# A nanobody against a lipopolysaccharide biosynthesis glycosyltransferase

The target, a glycosyltransferase from Bacilli, or possibly one domain of it: MNADIAGLYQTELGNNLVAACHDQSVHYIEPLQTYIRDCLGIDPDKYVNSGVLVMNCLAMRDEGFVDKFLQLLSTYQFNSIAPDQDYLNEICSGRIKLLDPRWDAMPNDFDPEMTGPYLIHYNLSYKPWHFEEVKYGSYFWQVAKETPFYKDLQKQLAAFSDQDRKEELAKMQSMVDMVCKNLHDPQNWFHVKREIKVTL

The starting nanobody: EVQLVESGGGLVQAGGSLGLSCSASGLEVRLANHGWYRQAPGKQREFVARISMLGGTQYADTVKGRFTISRDNAKNTVYLQMNSLKPEDTAVYYCSSKIPGLKDYWGQGTLVTVSS

This is the structural model for those sequences.
């Protein structure tokens, strides 16, 4: 974390339920935009990452956010790639404030490092203790050097083989395959929403 | 042991089309990010197009709408379809592959000449 969290915490939400950053993965996971648009019925340009949230807890409680989440999980049970994130984007649709992307800097091998990140979110398989040359990796190791875990983390990086890395990358490819399967589901959430007038 | 071999280069008239291929051995195309770069005589190598292992694509502004990068994981091959070619597209085209967190690999290039 490279910035004072008080600035994030003081985010003015107005009528919004949450504030979050755009999910940057929609730019480098090709079928994900199609899934979000055609299977969820959500504008991909408004789809947010759930890793960093500013929440109006009072409004969410008063409007039954948890009950709506449980209804999606238990009653509708649509095929979802990221149930917590997909459900959040659905329930809060039209009431999400977009944050400065520096609050949720996510490493990937496609986009360059952004200048001046506030918070780095090491998600998916790009962990600094598994992969050398991970973007934003220097921020992790600068902090790690100051901890009693530094030598253990270096040992984990050294022990993680090229085959282990390939297996982690293969898991990411399996996620893409799952998205592609969901594109063919005739009873996706977008269809269900339109046909039965869901009340969340 | 990793080899990238480009093919499909040649002479083509302005306004024409040409398809480049990059055949990989010693790495799996499905587990790597890939790019096409080009270098005209006396100029710096420049980015043309790239495709992530997860299918996302990016293009240089100078080729956007005319060029398409793609891959066939089963054939272990990356492609660059070039349409509406211009004389300024004349260059040696290089295929590049990077397994995330590991080393970059480059092909030896294929020459594309666009005549007016």
């Amino acid at each position: 974390m490279n910035a004072d969290i008080a600035g994030l915490y003081q985010t003015e939400l107005g009528n919004n339920l949450v504030a979050a950053c755009h999910d940057q993965s929609v730019h480098y996971i090709e079928p994900l935009q199609t899934y979000i648009r055609d299977c969820l019925g959500i504008d991909p340009d408004k789809y947010v990452n759930s890793g960093v949230l500013v929440m109006n807890c009072l409004a969410m409680r008063d409007e039954g956010f948890v009950d709506k989440f449980l209804q999606l999980l238990s009653t509708y049970q649509f095929n979802s790639i990221a149930p917590d994130q997909d459900y959040l984007n659905e329930i809060c649709s039209g009431r999400i404030k977009l944050l400065d992307p520096r609050w949720d800097a996510m490493p990937n091998d496609f986009d360059p490092e952004m200048t001046g990140p506030y918070l780095i979110h090491y998600n998916l398989s790009y962990k600094p203790w598994h992969f050398e040359e991970v973007k934003y990796g220097s921020y992790f190791w600068q902090v790690a050097k100051e901890t009693p875990f530094y030598k253990d983390l270096q040992k984990q990086l050294a022990a993680f083989s090229d085959q282990d890395r390939k297996e982690e990358l293969a898991k990411m490819q399996s996620m893409v395959d799952m998205v592609c399967k969901n594109l063919h589901d005739p009873q996706n959430w977008f269809h269900v929403k339109r046909e039965i007038k869901v009340t969340l | 042991e990793v080899q990238l071999v480009e093919s499909g280069g040649g002479l083509v008239q302005a306004g024409g089309s040409l398809g480049l291929s990059c055949s990989a051995s010693g790495l799996e195309v499905r587990l790597a990010n890939h790019g096409w770069y080009r270098q005209a005589p006396g100029k710096q190598r420049e980015f043309v197009a790239r495709i992530s292992m997860l299918g996302g694509t990016q293009y240089a502004d100078t080729v956007k709408g005319r060029f398409t990068i793609s891959r066939d994981n089963a054939k272990n091959t990356v492609y660059l379809q070039m349409n509406s070619l211009k004389p300024e597209d004349t260059a040696v085209y290089y295929c590049s592959s990077k397994i995330p967190g590991l080393k970059d690999y480059w092909g030896q290039g294929t020459l594309v000449t666009v005549s007016s």

Numbering runs sequentially along each chain and follows no antibody scheme. The target site has a hydrophobic part formed by Y28, I29, L169, M172 and V176, a loop bearing D109 and F110, and a charged region around E132, E133, R165 and K166. All structures and effects on binding described here are computed, not measured. Each step mutates the reference, meaning the best design so far.

## 1. N33P, G56Y and G101L

Binder N33 and G101 only graze the target, while G56 makes a backbone hydrogen bond with target Y28. Together the mutations are predicted to impair binding severely. No reliable complex emerges, and the blame cannot be assigned to any one change.

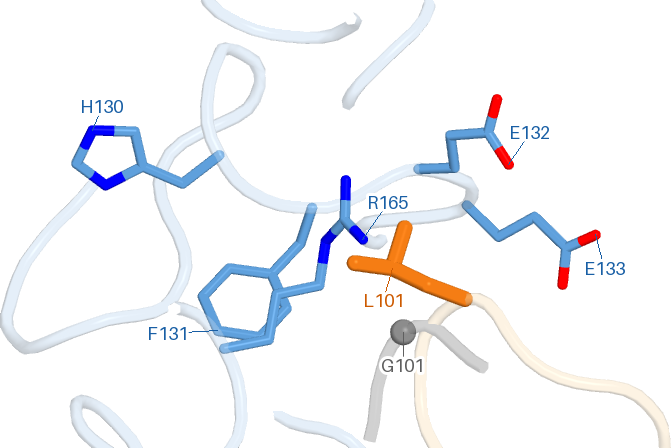
G101L on the reference pose near target F131, E132 and R165, with the old residue gray, the new one orange and the target blue. In every panel, a dashed line is a polar contact in that particular model; the text goes by what most predictions agree on, which may be fewer bonds.

## 2. R50F, S52W and L54Y

Binder R50 and S52 lie against target F110, and S52 also hydrogen-bonds to the backbone of target Y28. Binder L54 sits among target Y28, I29, M172 and V176. This set is computed to be highly unfavorable. The binding mode becomes uncertain, perhaps because three aromatic rings overcrowd CDR2.

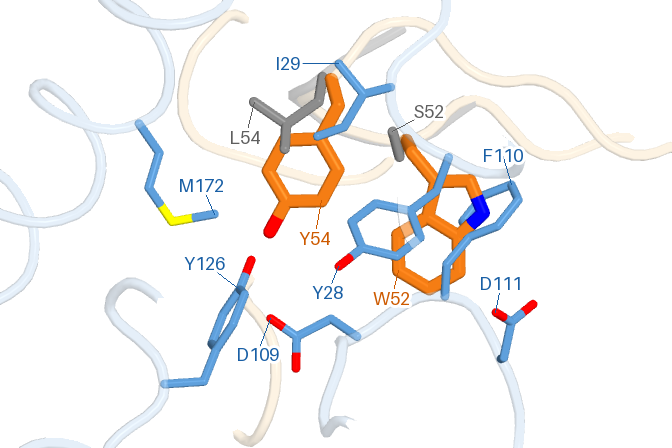
L54Y and S52W on the reference pose, near target Y28, I29, F110 and M172.

## 3. S52I

The same CDR2 serine, with its hydrogen bond to target Y28 and its contact with F110, becomes isoleucine. Predicted affinity increases greatly, and the variant becomes the reference.

I52 gives up the hydrogen bond but nestles against target Y28, D109 and F110. Nearby, binder R50 trades its contact with target F110 for a hydrogen bond to the D109 backbone. Binder Q58 bonds to the backbone of target F110, and binder M53 reaches target M172. A branched hydrocarbon probably fills the space between the target's aromatic rings better than a small hydroxyl does.

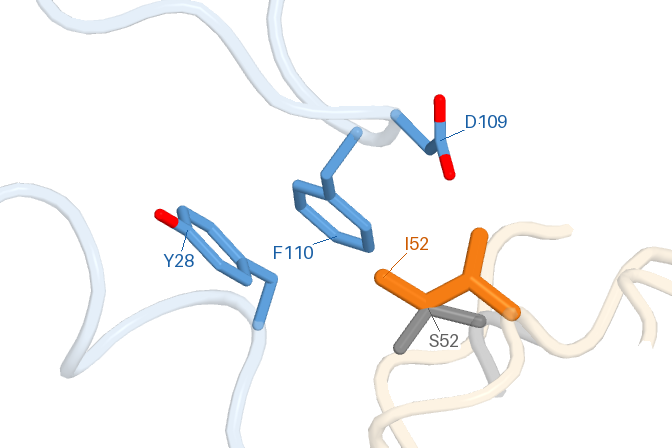
S52I beside target Y28, D109 and F110.

## 4. E28D

Binder E28, in CDR1, has no lasting contact with the target. Shortening it is predicted to be harmless but brings no gain, so the reference stands. The aspartate keeps the charge and likewise finds no steady partner.

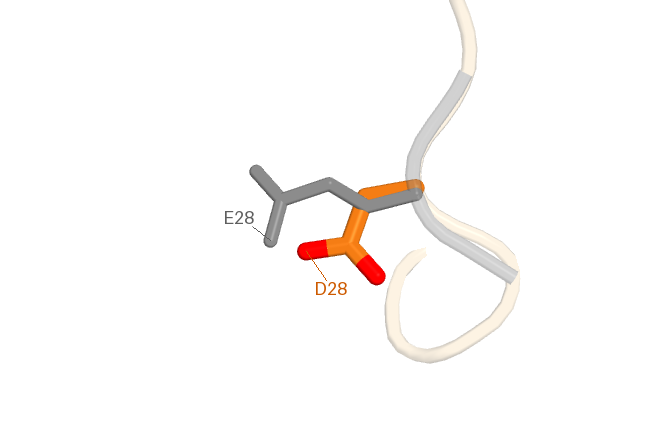
E28D, with no target residue near enough to draw.

## 5. G101D

In CDR3, G101 brushes target F131 and R165. An aspartate here is predicted to improve binding and is carried forward.

D101 forms a salt bridge with target R165, lies against F131, and hydrogen-bonds to the backbone of E132 and E133. Placing an acid beside two glutamates risks repulsion, but backbone NH groups and an arginine are good partners for a carboxylate, and they appear to outweigh that cost. Binder P100 loses its contact with target L169.

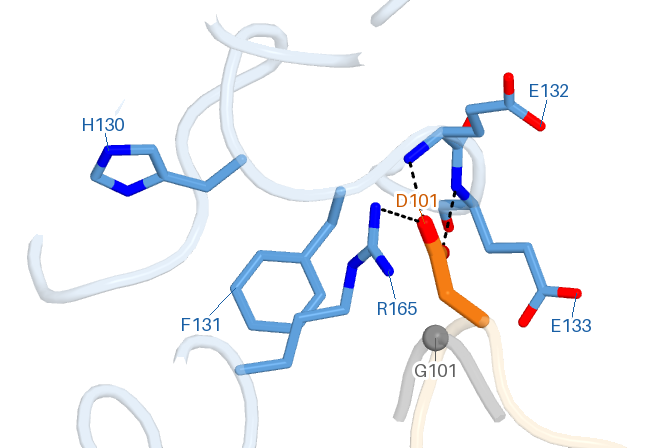
G101D among target F131, E132, E133 and R165.

## 6. G56R

Binder G56 pairs its backbone with that of target Y28. Arginine is predicted to diminish binding sharply. The model finds no dependable placement, which suggests that this close approach of the two backbones leaves little room for a long side chain.

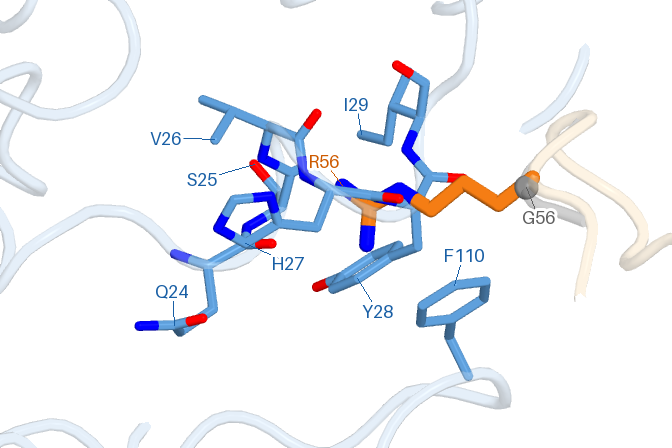
G56R on the reference pose, near target H27, Y28 and F110.

## 7. E28D

Binder E28, still without a steady partner, is shortened again, now in a reference containing D101. The mutation is computed to be strongly unfavorable and is dropped. The nanobody shifts on the target, although D28 makes no lasting contact. The contacts do not explain the difference from step 4.

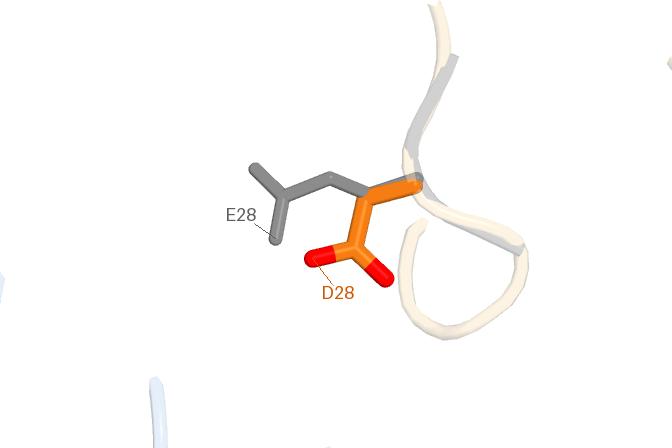
E28D with the earlier binder laid onto the new pose, and no target residue within drawing range.

## 8. L54V, G56N and D101Y

These mutations alter the binder's leucine in the hydrophobic patch, its glycine against target Y28 and its aspartate paired with target R165. Predicted affinity decreases steeply, and no well-defined complex remains. Reduced packing, crowding and loss of the salt bridge are all plausible causes that this step cannot separate.

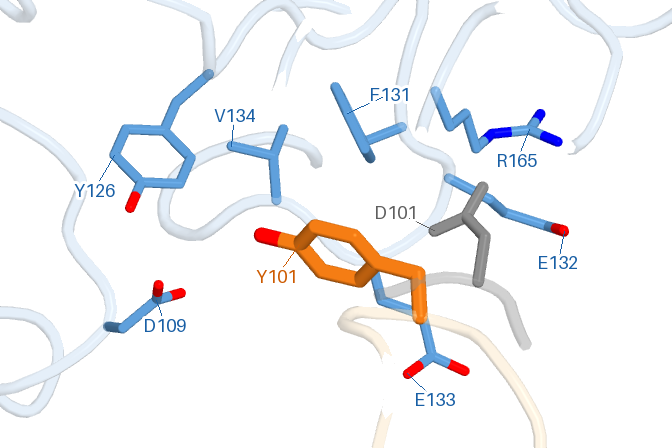
D101Y near target F131, E132, E133 and R165.

## 9. M53F

Binder M53 rests on L169 and M172 of a target helix. With phenylalanine, predicted affinity is essentially unchanged, and the reference keeps methionine. The ring touches the same residues, so this surface seems to accept either large nonpolar group.

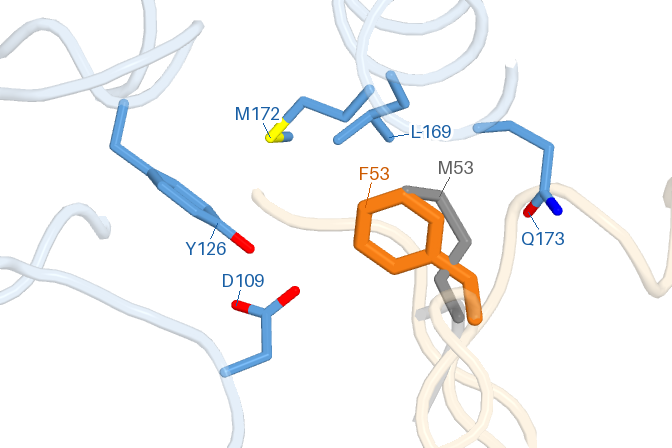
M53F near target Y126, L169 and M172.

## 10. G55R

G55, in CDR2, makes only glancing contact with target Y28 and E30. Arginine is predicted to be very harmful, leaving the nanobody without a reliable position. Glycine can adopt backbone angles that strain other residues, so it may matter here for the shape of the loop.

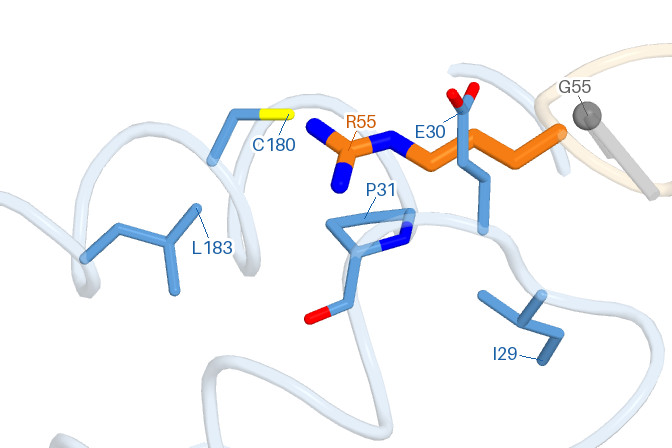
G55R on the reference pose, near target I29, E30 and P31.

## 11. G55L

The same lightly touching glycine now becomes an uncharged leucine. This is predicted to impair binding greatly, and again the complex is ill defined. That charged and nonpolar replacements fare alike points to space or loop geometry as the likely constraint.

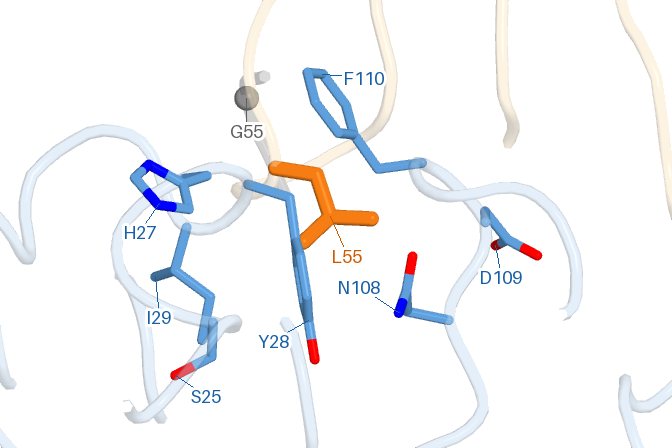
G55L on the reference pose, near target Y28, I29 and F110.

## 12. R50H, G55N and G56A

Binder R50 bonds to the backbone of target D109, while the two glycines lie by target Y28. The combination is computed to be very unfavorable and gives no trustworthy structure. Even small side chains may disturb the glycine pair, though losing the arginine could also contribute.

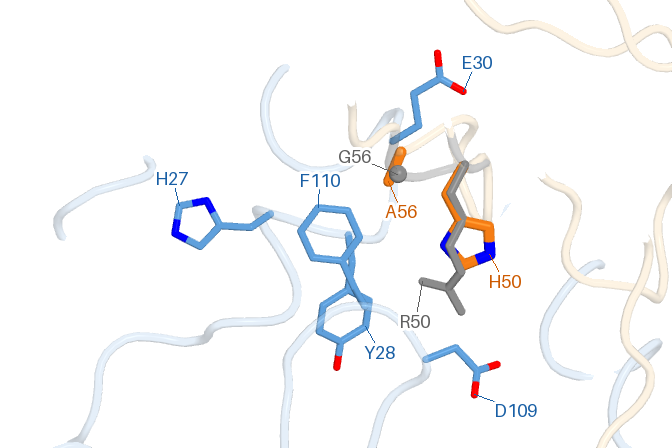
G56A and R50H on the reference pose, near target Y28, D109 and F110.

## 13. Q58S

Binder Q58 leans on target F110 and hydrogen-bonds to its backbone. Serine is predicted to diminish binding drastically, with no settled placement on the target. It is polar like glutamine, but probably too short to supply either interaction.

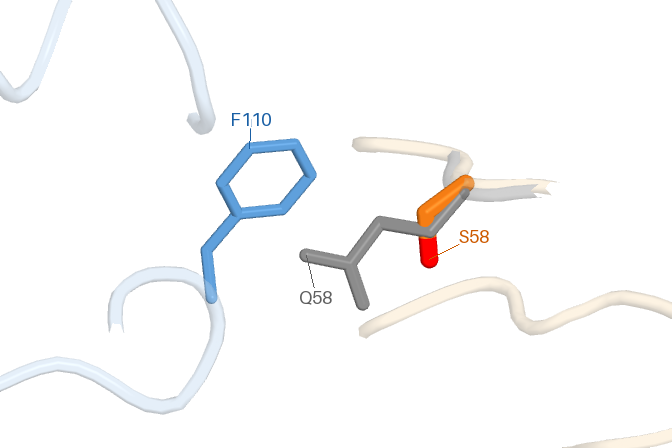
Q58S on the reference pose, beside target F110.

## 14. V29F, M53F and D104E

Binder V29 in CDR1 and D104 in CDR3 have no steady target partners, while M53 touches target L169 and M172. The trio is predicted to boost binding, and all three enter the reference.

F53 keeps the methionine's contacts, and neither F29 nor E104 engages the target steadily. The gains appear elsewhere, as salt bridges from binder E28 to target K166 and from binder R30 to target D177. Meanwhile binder N33 releases target D109, and binder P100 leaves target F131. CDR1 may have settled differently, but no single mutation can take the credit, and M53F alone makes no predicted difference in step 9.

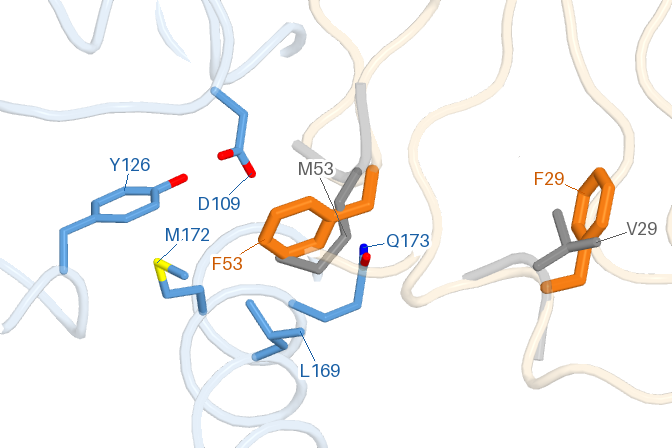
M53F and V29F, with target Y126, L169 and M172.

## 15. G56E

Binder G56, still bonded to the backbone of target Y28, receives an acidic side chain. Predicted affinity decreases sharply, and the mode of binding is unresolved. Since arginine has the same effect, bulk or backbone strain is a likelier cause than the sign of the charge.

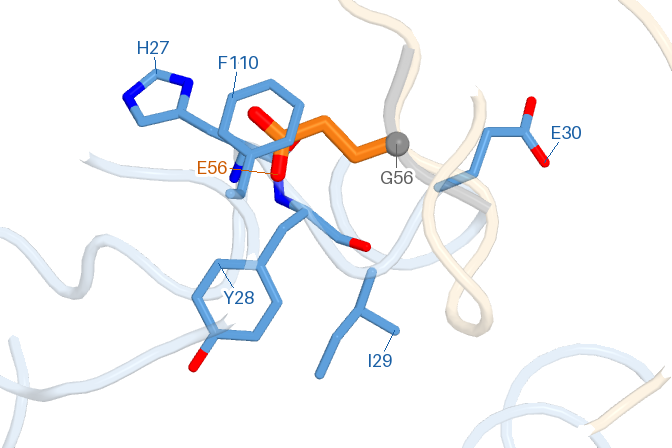
G56E on the reference pose, near target H27, Y28 and E30.

## 16. R30H, I52S and D101G

Binder R30 pairs with target D177, binder I52 lies between target Y28 and F110, and binder D101 engages target R165 and the E132 loop. Replacing them, the latter two with their starting residues, is predicted to be harmful, and the reference stays.

H30 bonds through its backbone to target Q173, S52 regains its hydrogen bond to target Y28, and G101 makes only faint contact. The salt bridges of binder positions 30 and 101 vanish, as does that between binder K98 and target E133. The decline is consistent with undoing steps 3 and 5, though the share due to R30H is unknown.

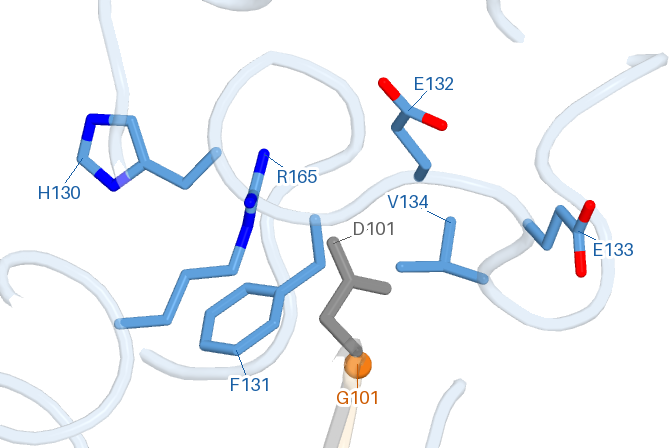
D101G near target F131, E132, E133 and R165.

## 17. F53N, G55N and D101A

Binder F53 covers target L169 and M172, binder G55 skims target Y28 and E30, and binder D101 pairs with target R165. These mutations are computed to be highly unfavorable, with no credible complex. Nonpolar packing, loop shape and charge pairing may all suffer at once.

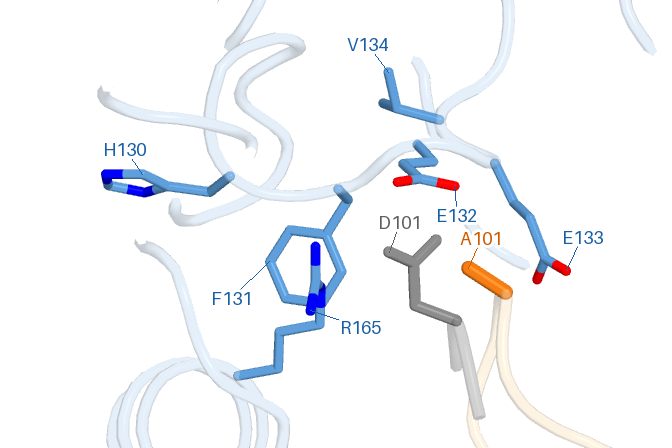
D101A on the reference pose, near target F131, E132, E133 and R165.

## What the target wants from a binder

The best design is that of step 14. It carries V29F, S52I, M53F, G101D and D104E, and is predicted to bind far better than the start.

Its sequence: EVQLVESGGGLVQAGGSLGLSCSASGLEFRLANHGWYRQAPGKQREFVARIIFLGGTQYADTVKGRFTISRDNAKNTVYLQMNSLKPEDTAVYYCSSKIPDLKEYWGQGTLVTVSS

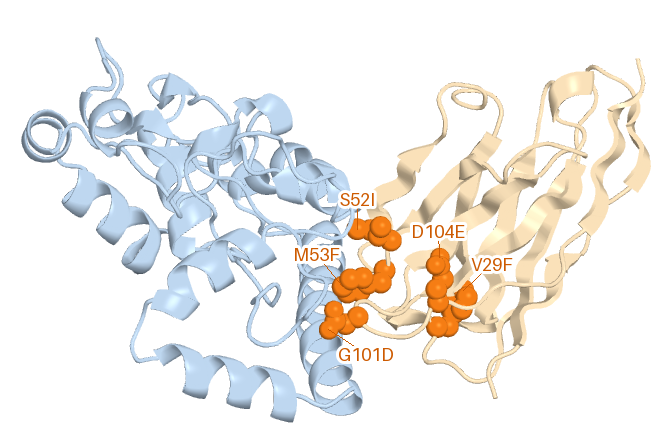
The final complex, with the target pale blue, the binder pale orange and the side chains that differ from the start as orange spheres.

The predictions favor a hydrophobic center in CDR2: isoleucine at 52 between target Y28 and F110, and methionine or phenylalanine at 53 on target L169 and M172. Binder L54 extends this patch, though it is never mutated alone. Glutamine at binder position 58 is strongly preferred to serine beside target F110.

In CDR3, they favor aspartate at 101, which meets target R165 and the backbone of E132 and E133. The best model also has salt bridges from binder E28, R30 and K98 to target K166, D177 and E133, respectively, although their individual worth is not established.

The predictions argue most consistently against replacing binder G55 or G56, since every variant that does so is computed to bind far worse. They also discourage loading positions 50, 52 and 54 with aromatic rings together, and assuming that a conservative change such as E28D is safe in every background.